The target is ribosomal RNA large subunit methyltransferase E from Syntrophobacter fumaroxidans.

Target sequence: MSYTVRDHYFHKAKKEHYLARAVYKLQEIQDRYKILKPGNRVLDLGAAPGSWMQFAREIVGPSGLVVGVDLKGVEHRFPEGVVVLQGDVTDPELARSLSVEHGPFDVVLSDMAPSTSGIRVADSARSALLFESALEMARSALRPGGHFVAKLFQGAEFHVLLQAVKRDFEWVKVTKPDASRKQSKEIYVIGMRLRKS

Starting nanobody, numbered sequentially rather than by an antibody scheme: QVQLQESGGGLVQAGGSLRLSCAASGTRIGINPVGWYRQAPGKEREFVAAIYFFDKTEYADSVKGRFTISRDNAKNTVYLQMNSLKPEDTAVYYCAVDHYRPRSGKNELYWGQGTQVTVSS

The predicted pose of the binder on its target:
């Protein structure tokens, strides 16, 4: 029974297990696809509470930049090289200002998802809208050759959105991290190397 | 391979201070929980302090206010600042990490070799 040994030594890790899953998902993607590199400039959409920003900052190091954007504030204090912005990722003016002030980016990340209603069709449609917003941001903010990672709930929109990513990126992968719950419909679409326009 | 190396132990008079270091490789101490534990002769290993994601910390009641856990992610090193030391703090101090392995989807515990702290009265 290995679970009781772990609980004996790390009490808060047990309590924060669900919050840590977001980090483990990105860690799995990073280990497999190496989308983040030292010195990278990274844009994290829907960044609160900041788990992905912290992980990205660890990988890119002090010579890199991580910019996080969320409607909610992020309370965690980060080291130098992390910028936290409160804003709406669907706002075209925000996209322009991000590109001007902090761009171009090497990587755009999105773990955005709707608050689930329990109605799969509605949740899938809302996820698709957030994914489309993230992809539009990536088109404007990424340098040619940059990478994109975004969450998407499986649903009727999947094939159309996958084709959109294939038009924009040289390689596209779809993965479901081991850290994801089995019954979850979440997947991650990974677009590698943004094509020259 | 996950490796942890403790240093900074030694002999100190009661009321004194020591700073322990735990240098890590093969694990990300900015992500994975890291803790300090101690074991006195004839006793079970006991929790001292831990640092979690987002710098959240936890301390045993016996050391609160006297010990401070911290980390430097750039050096991949965790520290334990021990102040107002008492003879009862005499023990071998161990660093441990709760390392997440992506391929298995599970966390595994790894331990350092330990460093001796001796507090004379």

Every structure and verdict on binding here comes from prediction, and none has been measured.

## Position 31

Is Ile31 to Glu, in the binder's CDR1, predicted to improve on the starting design? No, it is a step backward. The replacement trades a hydrophobic side chain for a charged one, but neither design docks convincingly, so no contacts explain the decline. The starting design remains the incumbent.

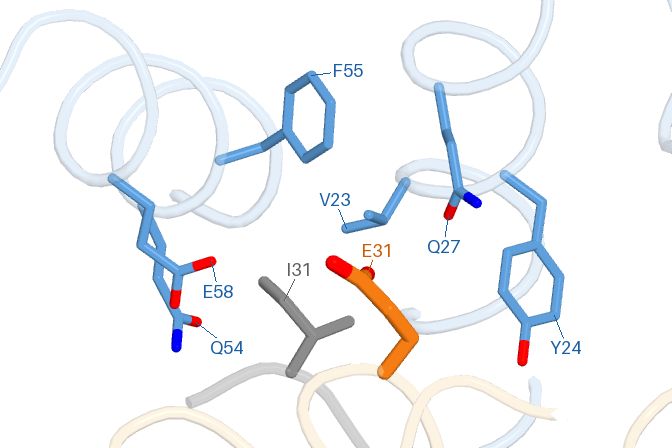
Ile31 to Glu near target Val23, Tyr24 and Gln27, with the old side chain gray, the new one orange and target residues blue. Each close-up shows one of several predicted models, with close polar atoms joined by dashes; the text counts only contacts that most of the models share.

## Positions 52, 54 and 103

Do Tyr52 to Val and Phe54 to Asn in CDR2, with Arg103 to Leu in CDR3, help, hurt or make no difference? Together they hurt predicted binding. The candidate gives up aromatic rings and a positive charge, but there is still no reliable pose, and no single replacement can be blamed.

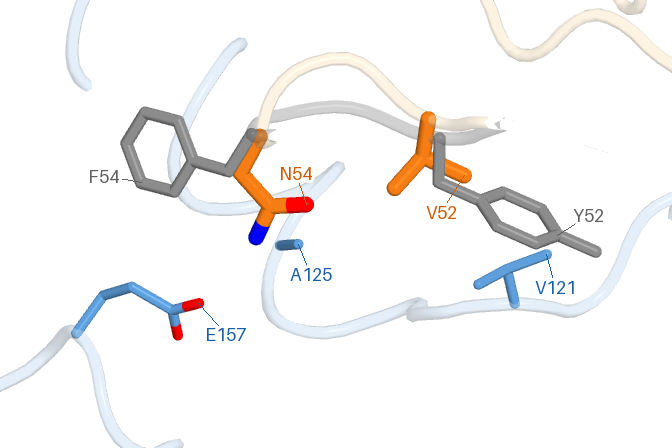
Phe54 to Asn and Tyr52 to Val, with the old binder laid onto the new pose, near target Val121, Ala125 and Glu157.

## Position 100

Is Tyr100 to Phe, in CDR3, worth synthesizing for tighter binding? Probably not, as predicted binding looks about the same. With or without the ring's hydroxyl, the binder's placement is uncertain, and the incumbent stands.

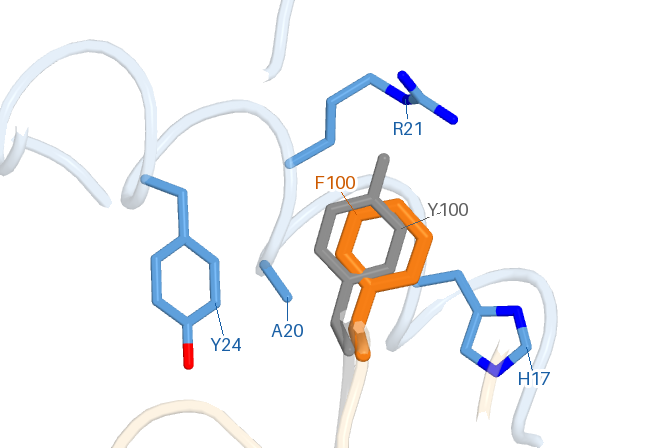
Tyr100 to Phe, with the old binder laid onto the new pose, near target His17, Ala20, Arg21 and Tyr24.

## Position 107

Is Asn107 to Ser, in CDR3, expected to beat the incumbent? Yes, it is an improvement. A credible pose emerges, with Ser107 hydrogen-bonding to the target's helical residues Arg6 and His17. Serine's short side chain may fit a polar spot where the longer amide does not. This candidate becomes the incumbent.

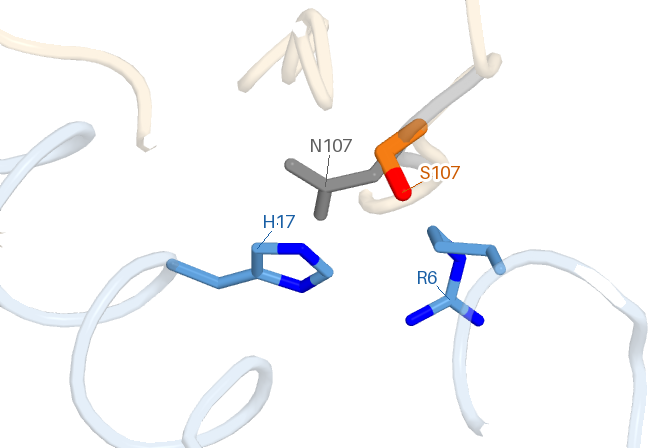
Asn107 to Ser, with the old binder laid onto the new pose, near target Arg6 and His17.

## Position 107 again

How does Ser107 to Thr rate for predicted binding? It hurts. Serine hydrogen-bonds to target Arg6 and His17, whereas the threonine candidate has no dependable pose. Threonine keeps the hydroxyl, so its added methyl branch may be the obstacle. Ser107 stays.

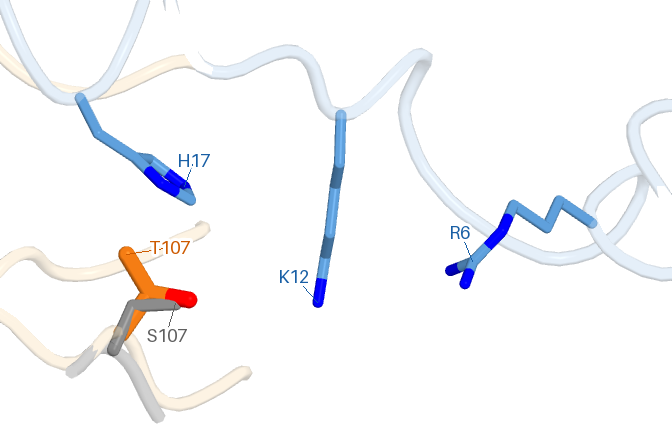
Ser107 to Thr near target Arg6, Lys12 and His17.

## Position 30

If the goal is tighter binding, is Gly30 to Ser in CDR1 worth making? Likely yes, since predicted binding improves. Glycine only grazes target Gln54, while serine hydrogen-bonds to it through the backbone and also bonds to target Glu58. A small polar side chain seems to suit this polar stretch of helix.

Elsewhere, binder Tyr37 gains a hydrogen bond to target Tyr9, binder Phe53 settles against Gln54, and the backbone of binder Tyr100 bonds to Tyr24, though binder Arg28 stops resting on Gln27. Ser30 joins Ser107 in the incumbent.

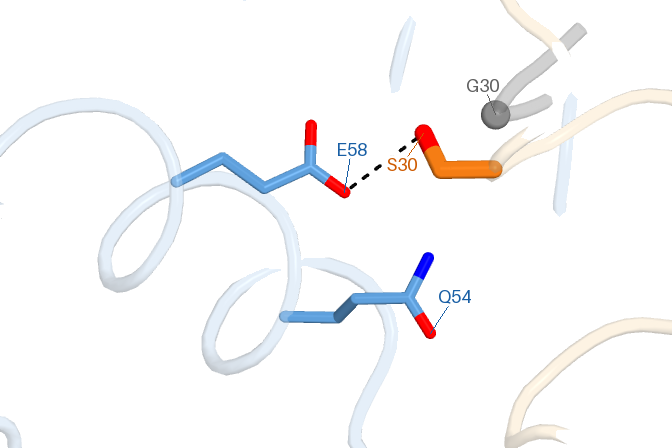
Gly30 to Ser near target Gln54 and Glu58.

## Position 100 again

With those serines in place, is Tyr100 to Phe a predicted improvement on the incumbent? Yes, it is. Tyrosine lies against target His17 and Arg21 and hydrogen-bonds to Arg21. Phenylalanine gives up that bond but extends the packing to target Tyr24, keeping the backbone hydrogen bond there.

Ring packing apparently matters more here than the hydroxyl. The same replacement is neutral in the starting design, perhaps because it needs a settled pose to show a benefit. Phe100 is carried forward.

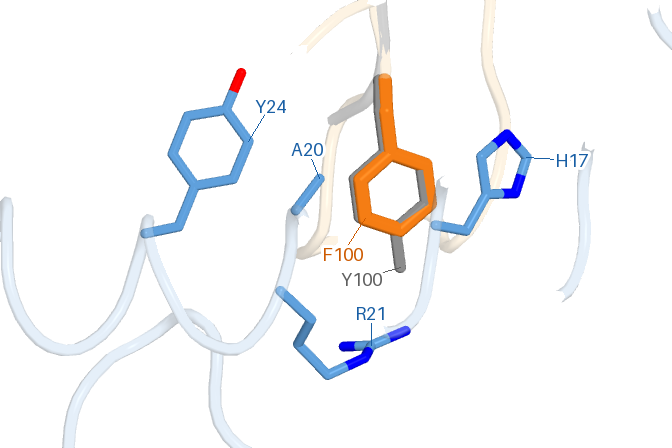
Tyr100 to Phe near target His17, Ala20, Arg21 and Tyr24.

## Positions 32, 98 and 105

What is the verdict on Asn32 to Asp in CDR1, combined with Asp98 to Leu and Gly105 to Gln in CDR3? The set helps predicted binding. Asn32 only brushes target Tyr24, whereas Asp32 packs and hydrogen-bonds there. Asp98 rests on target Tyr9, while Leu98 nestles among Arg6, Phe10 and Ala13, a largely nonpolar patch that plausibly prefers an uncharged partner. Gly105 skims target His17 and Arg21, but Gln105 reaches a loop, bonding to the Ala179 backbone and leaning on Arg181.

The pose also shifts. Binder Ile31 meets target Ala20, binder Pro33 moves from Tyr9 to Phe10, and binder Tyr37 bonds to the Tyr9 backbone, while framework contacts with target Val5 and His8 disappear. No replacement can be credited alone, and all three enter the incumbent.

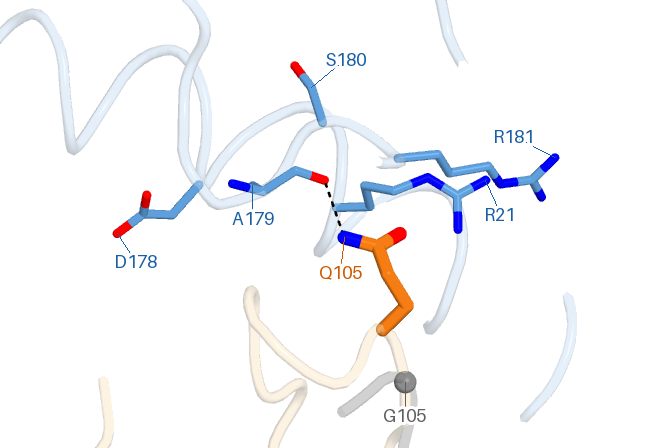
Gly105 to Gln near target Arg21, Asp178, Ala179, Ser180 and Arg181.

## Position 98

Does Leu98 to Ile, in CDR3, merit synthesis? No, it is predicted to bind worse. Isoleucine keeps contact with target Phe10 and Ala13 but loses Arg6. Binder Pro33 slips from Phe10 and Glu16 to Ala13, and binder Tyr37 exchanges its bond to the Tyr9 backbone for one to Asp7. The side chains are equal in size, so branching nearer the backbone probably spoils the fit. Leu98 stays.

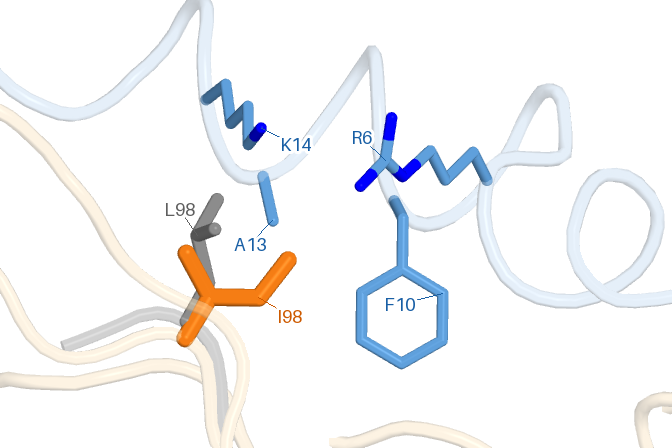
Leu98 to Ile near target Arg6, Phe10, Ala13 and Lys14.

## Position 35

Is Gly35 to Pro, at the end of CDR1, predicted to outdo the incumbent? No, it is a large step backward. Glycine lightly touches target Phe10, and proline makes no lasting contact. Binder Pro33 loses Phe10 and Glu16, while binder Tyr37 gives up its bond to the Tyr9 backbone and turns toward Val5 and Asp7. Proline's ring may distort the strand supporting these neighbours, so Gly35 is retained.

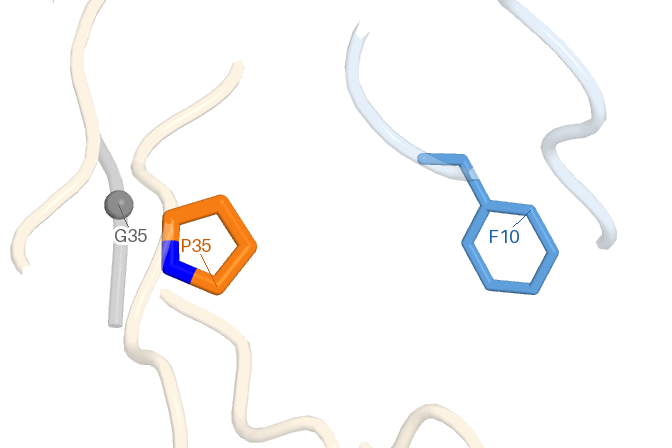
Gly35 to Pro near target Phe10.

## Position 58

How does replacing the binder's own Glu58 with Leu, in CDR2, rate? It hurts predicted binding badly. Glutamate packs against and hydrogen-bonds to His11 in a target loop, and with leucine the binder no longer docks reliably. Leucine cannot make that bond, which suggests it helps anchor the binder. The glutamate stays.

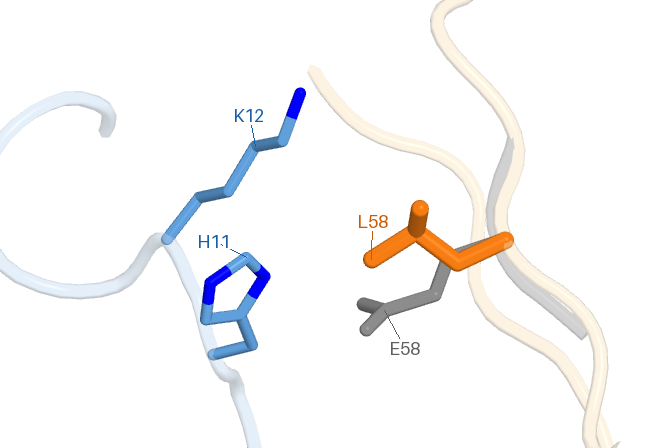
Binder Glu58 to Leu, with the candidate laid onto the earlier design's pose, near target His11 and Lys12.

## Another replacement at 107

Would Ser107 to Val be worth making for tighter binding? No, it is expected to bind worse. Valine touches target His17 but cannot hydrogen-bond to it as serine does. Binder Pro33 also leaves Phe10 and Glu16 for Tyr9 and Ala13, and binder Tyr37 switches its bond to Asp7. Taken with asparagine and threonine, this points to a preference for a small, unbranched polar side chain. Ser107 is kept.

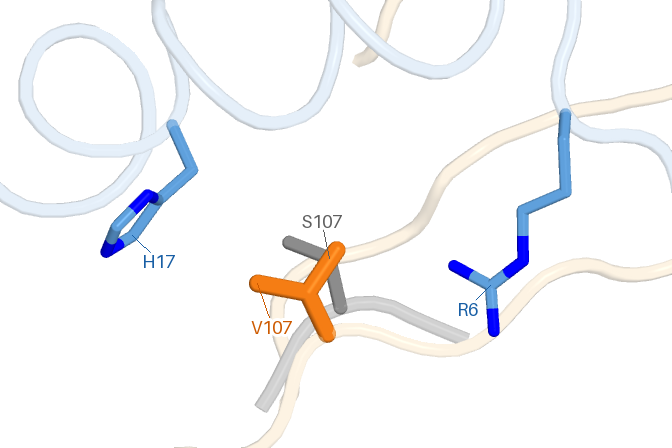
Ser107 to Val near target Arg6 and His17.

## Positions 31, 52 and 58

Is a candidate with Ile31 to Pro in CDR1, plus Tyr52 to Glu and Glu58 to Val in CDR2, a predicted improvement? No, it is far worse. In the incumbent, Ile31 sits against target Ala20, Val23 and Tyr24, Tyr52 covers Phe10, Lys12 and Glu16, and binder Glu58 bonds to His11. The candidate has no trustworthy pose. Lost packing, a new negative charge near Glu16 and the missing bond could each contribute. None of the replacements is adopted.

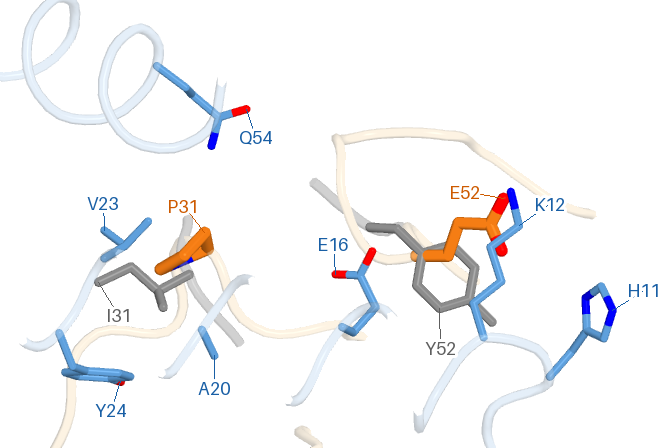
Tyr52 to Glu and Ile31 to Pro, with the candidate laid onto the earlier design's pose, near target Lys12, Glu16, Ala20, Val23 and Tyr24.

## Another replacement at 58

Does binder Glu58 to Lys help, hurt or leave things level? It hurts predicted binding. Lysine abandons target His11 and lies against Tyr9. Binder Tyr37 moves from Tyr9 to Val5 and Asp7, and binder Tyr52 loses Lys12. A pose survives, unlike with leucine, but being long and polar seems insufficient: His11 appears to favor a hydrogen-bond acceptor. The incumbent is unchanged.

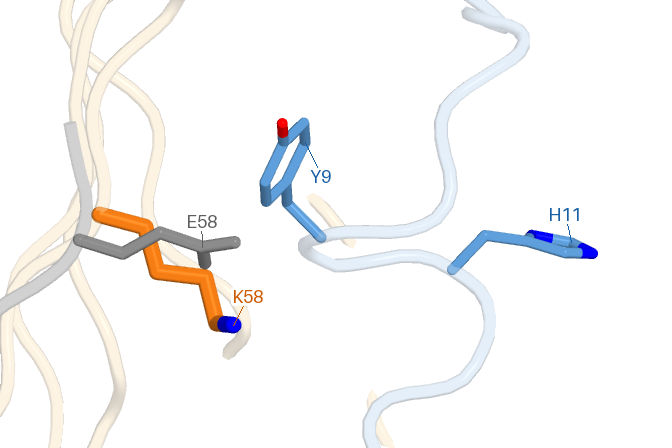
Binder Glu58 to Lys near target Tyr9 and His11.

## Another replacement at 31

Is Ile31 to Leu a candidate to synthesize for tighter binding? No, it is predicted to bind far worse. Isoleucine fits against target Ala20, Val23 and Tyr24, yet its isomer leaves the binder without a convincing pose. Hydrophobicity alone is evidently not enough, and shape may be decisive, though the contacts do not explain so large a drop. Ile31 stays.

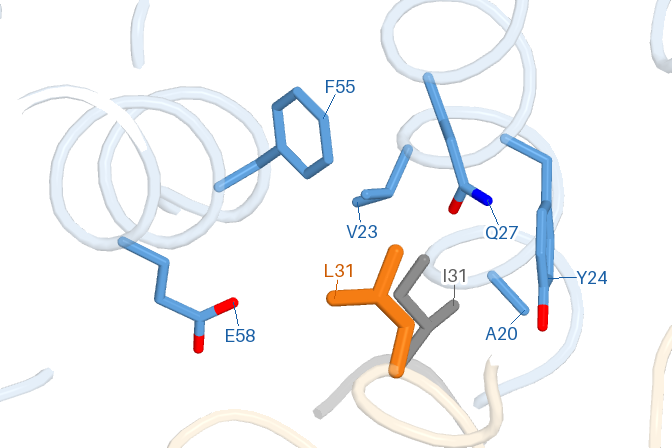
Ile31 to Leu near target Ala20, Val23, Tyr24 and Gln27.

## Position 33

Is Pro33 to Arg, in CDR1, predicted to improve on the incumbent? No, it is a step backward. Proline touches target Phe10 and Glu16, while arginine keeps only Glu16, with no salt bridge despite the opposite charges. Binder Ile31 loses Ala20, binder Tyr52 loses Phe10, and binder Tyr37 loses its bond to the Tyr9 backbone. New contacts with target Val5 and Tyr24 do not compensate. Compact, rigid proline seems to seat this loop better and is retained.

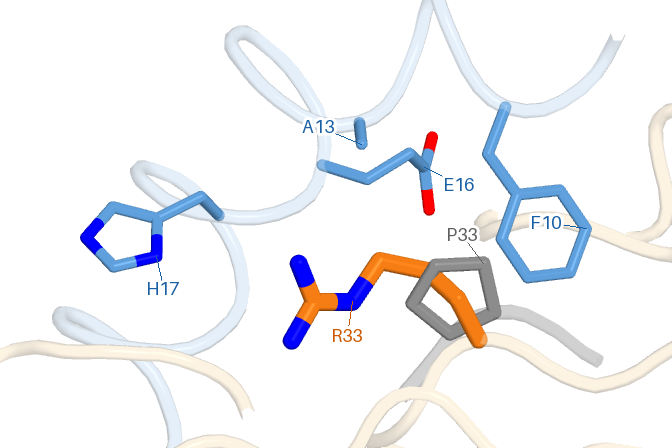
Pro33 to Arg near target Phe10, Ala13, Glu16 and His17.

## Position 109

How does Leu109 to Phe, in CDR3, rate? It hurts predicted binding. Leucine rests on target Tyr9 and Phe10, whereas phenylalanine lies on Val5 and Tyr9. Binder Pro33 and Ala50 also lose Phe10, although binder Phe47 and Tyr52 pick up Tyr9. The larger ring probably nudges the binder away from Phe10, and Leu109 stays.

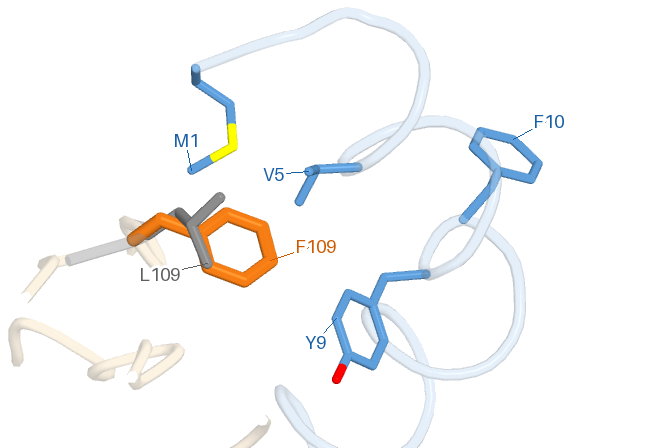
Leu109 to Phe near target Met1, Val5, Tyr9 and Phe10.

## What the target wants

The best design overall carries Gly30 to Ser, Asn32 to Asp, Asp98 to Leu, Tyr100 to Phe, Gly105 to Gln and Asn107 to Ser. It is predicted to bind far better than the starting design, with a confidently modelled interface.

Final sequence: QVQLQESGGGLVQAGGSLRLSCAASGTRISIDPVGWYRQAPGKEREFVAAIYFFDKTEYADSVKGRFTISRDNAKNTVYLQMNSLKPEDTAVYYCAVLHFRPRSQKSELYWGQGTQVTVSS

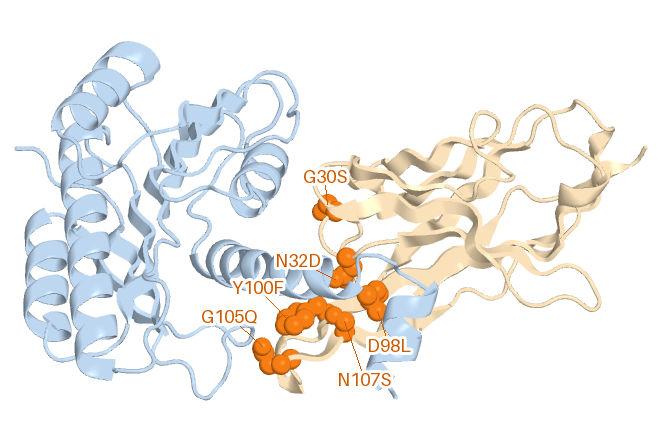
The whole final complex, with the target pale blue, the binder pale orange and side chains that differ from the start as orange spheres.

The predictions favor close nonpolar packing on two target patches. Around Tyr9 and Phe10, the binder supplies Pro33, Tyr37, Ala50, Tyr52, Leu98, Leu109 and Trp111, and candidates that loosen the hold on Phe10 repeatedly fare worse. Along the helix from His17 to Tyr24, the favored partners are Ile31 and a plain aromatic ring at 100. Binder Phe53 and Phe54 extend the packing toward target Ser51 and Gln54, though neither is tested alone.

Around this core, the predictions favor well-matched polar groups: serine at 107 for target His17, serine at 30 for target Gln54 and Glu58, and glutamate at binder position 58 for target His11. Binder Asp32 bonds to Tyr24 and Gln105 to the Ala179 backbone, but their benefit is seen only together with Leu98. The model also shows salt bridges from binder Arg28 to target Glu58 and from binder Arg103 to target Asp178.

The predictions argue against proline at 35, branched side chains at 107, leucine or lysine at 58, and bulkier residues at 33 or 109. Even swapping leucine and isoleucine at 31 or 98 lowers predicted binding, so this surface appears to select for shape as well as chemistry.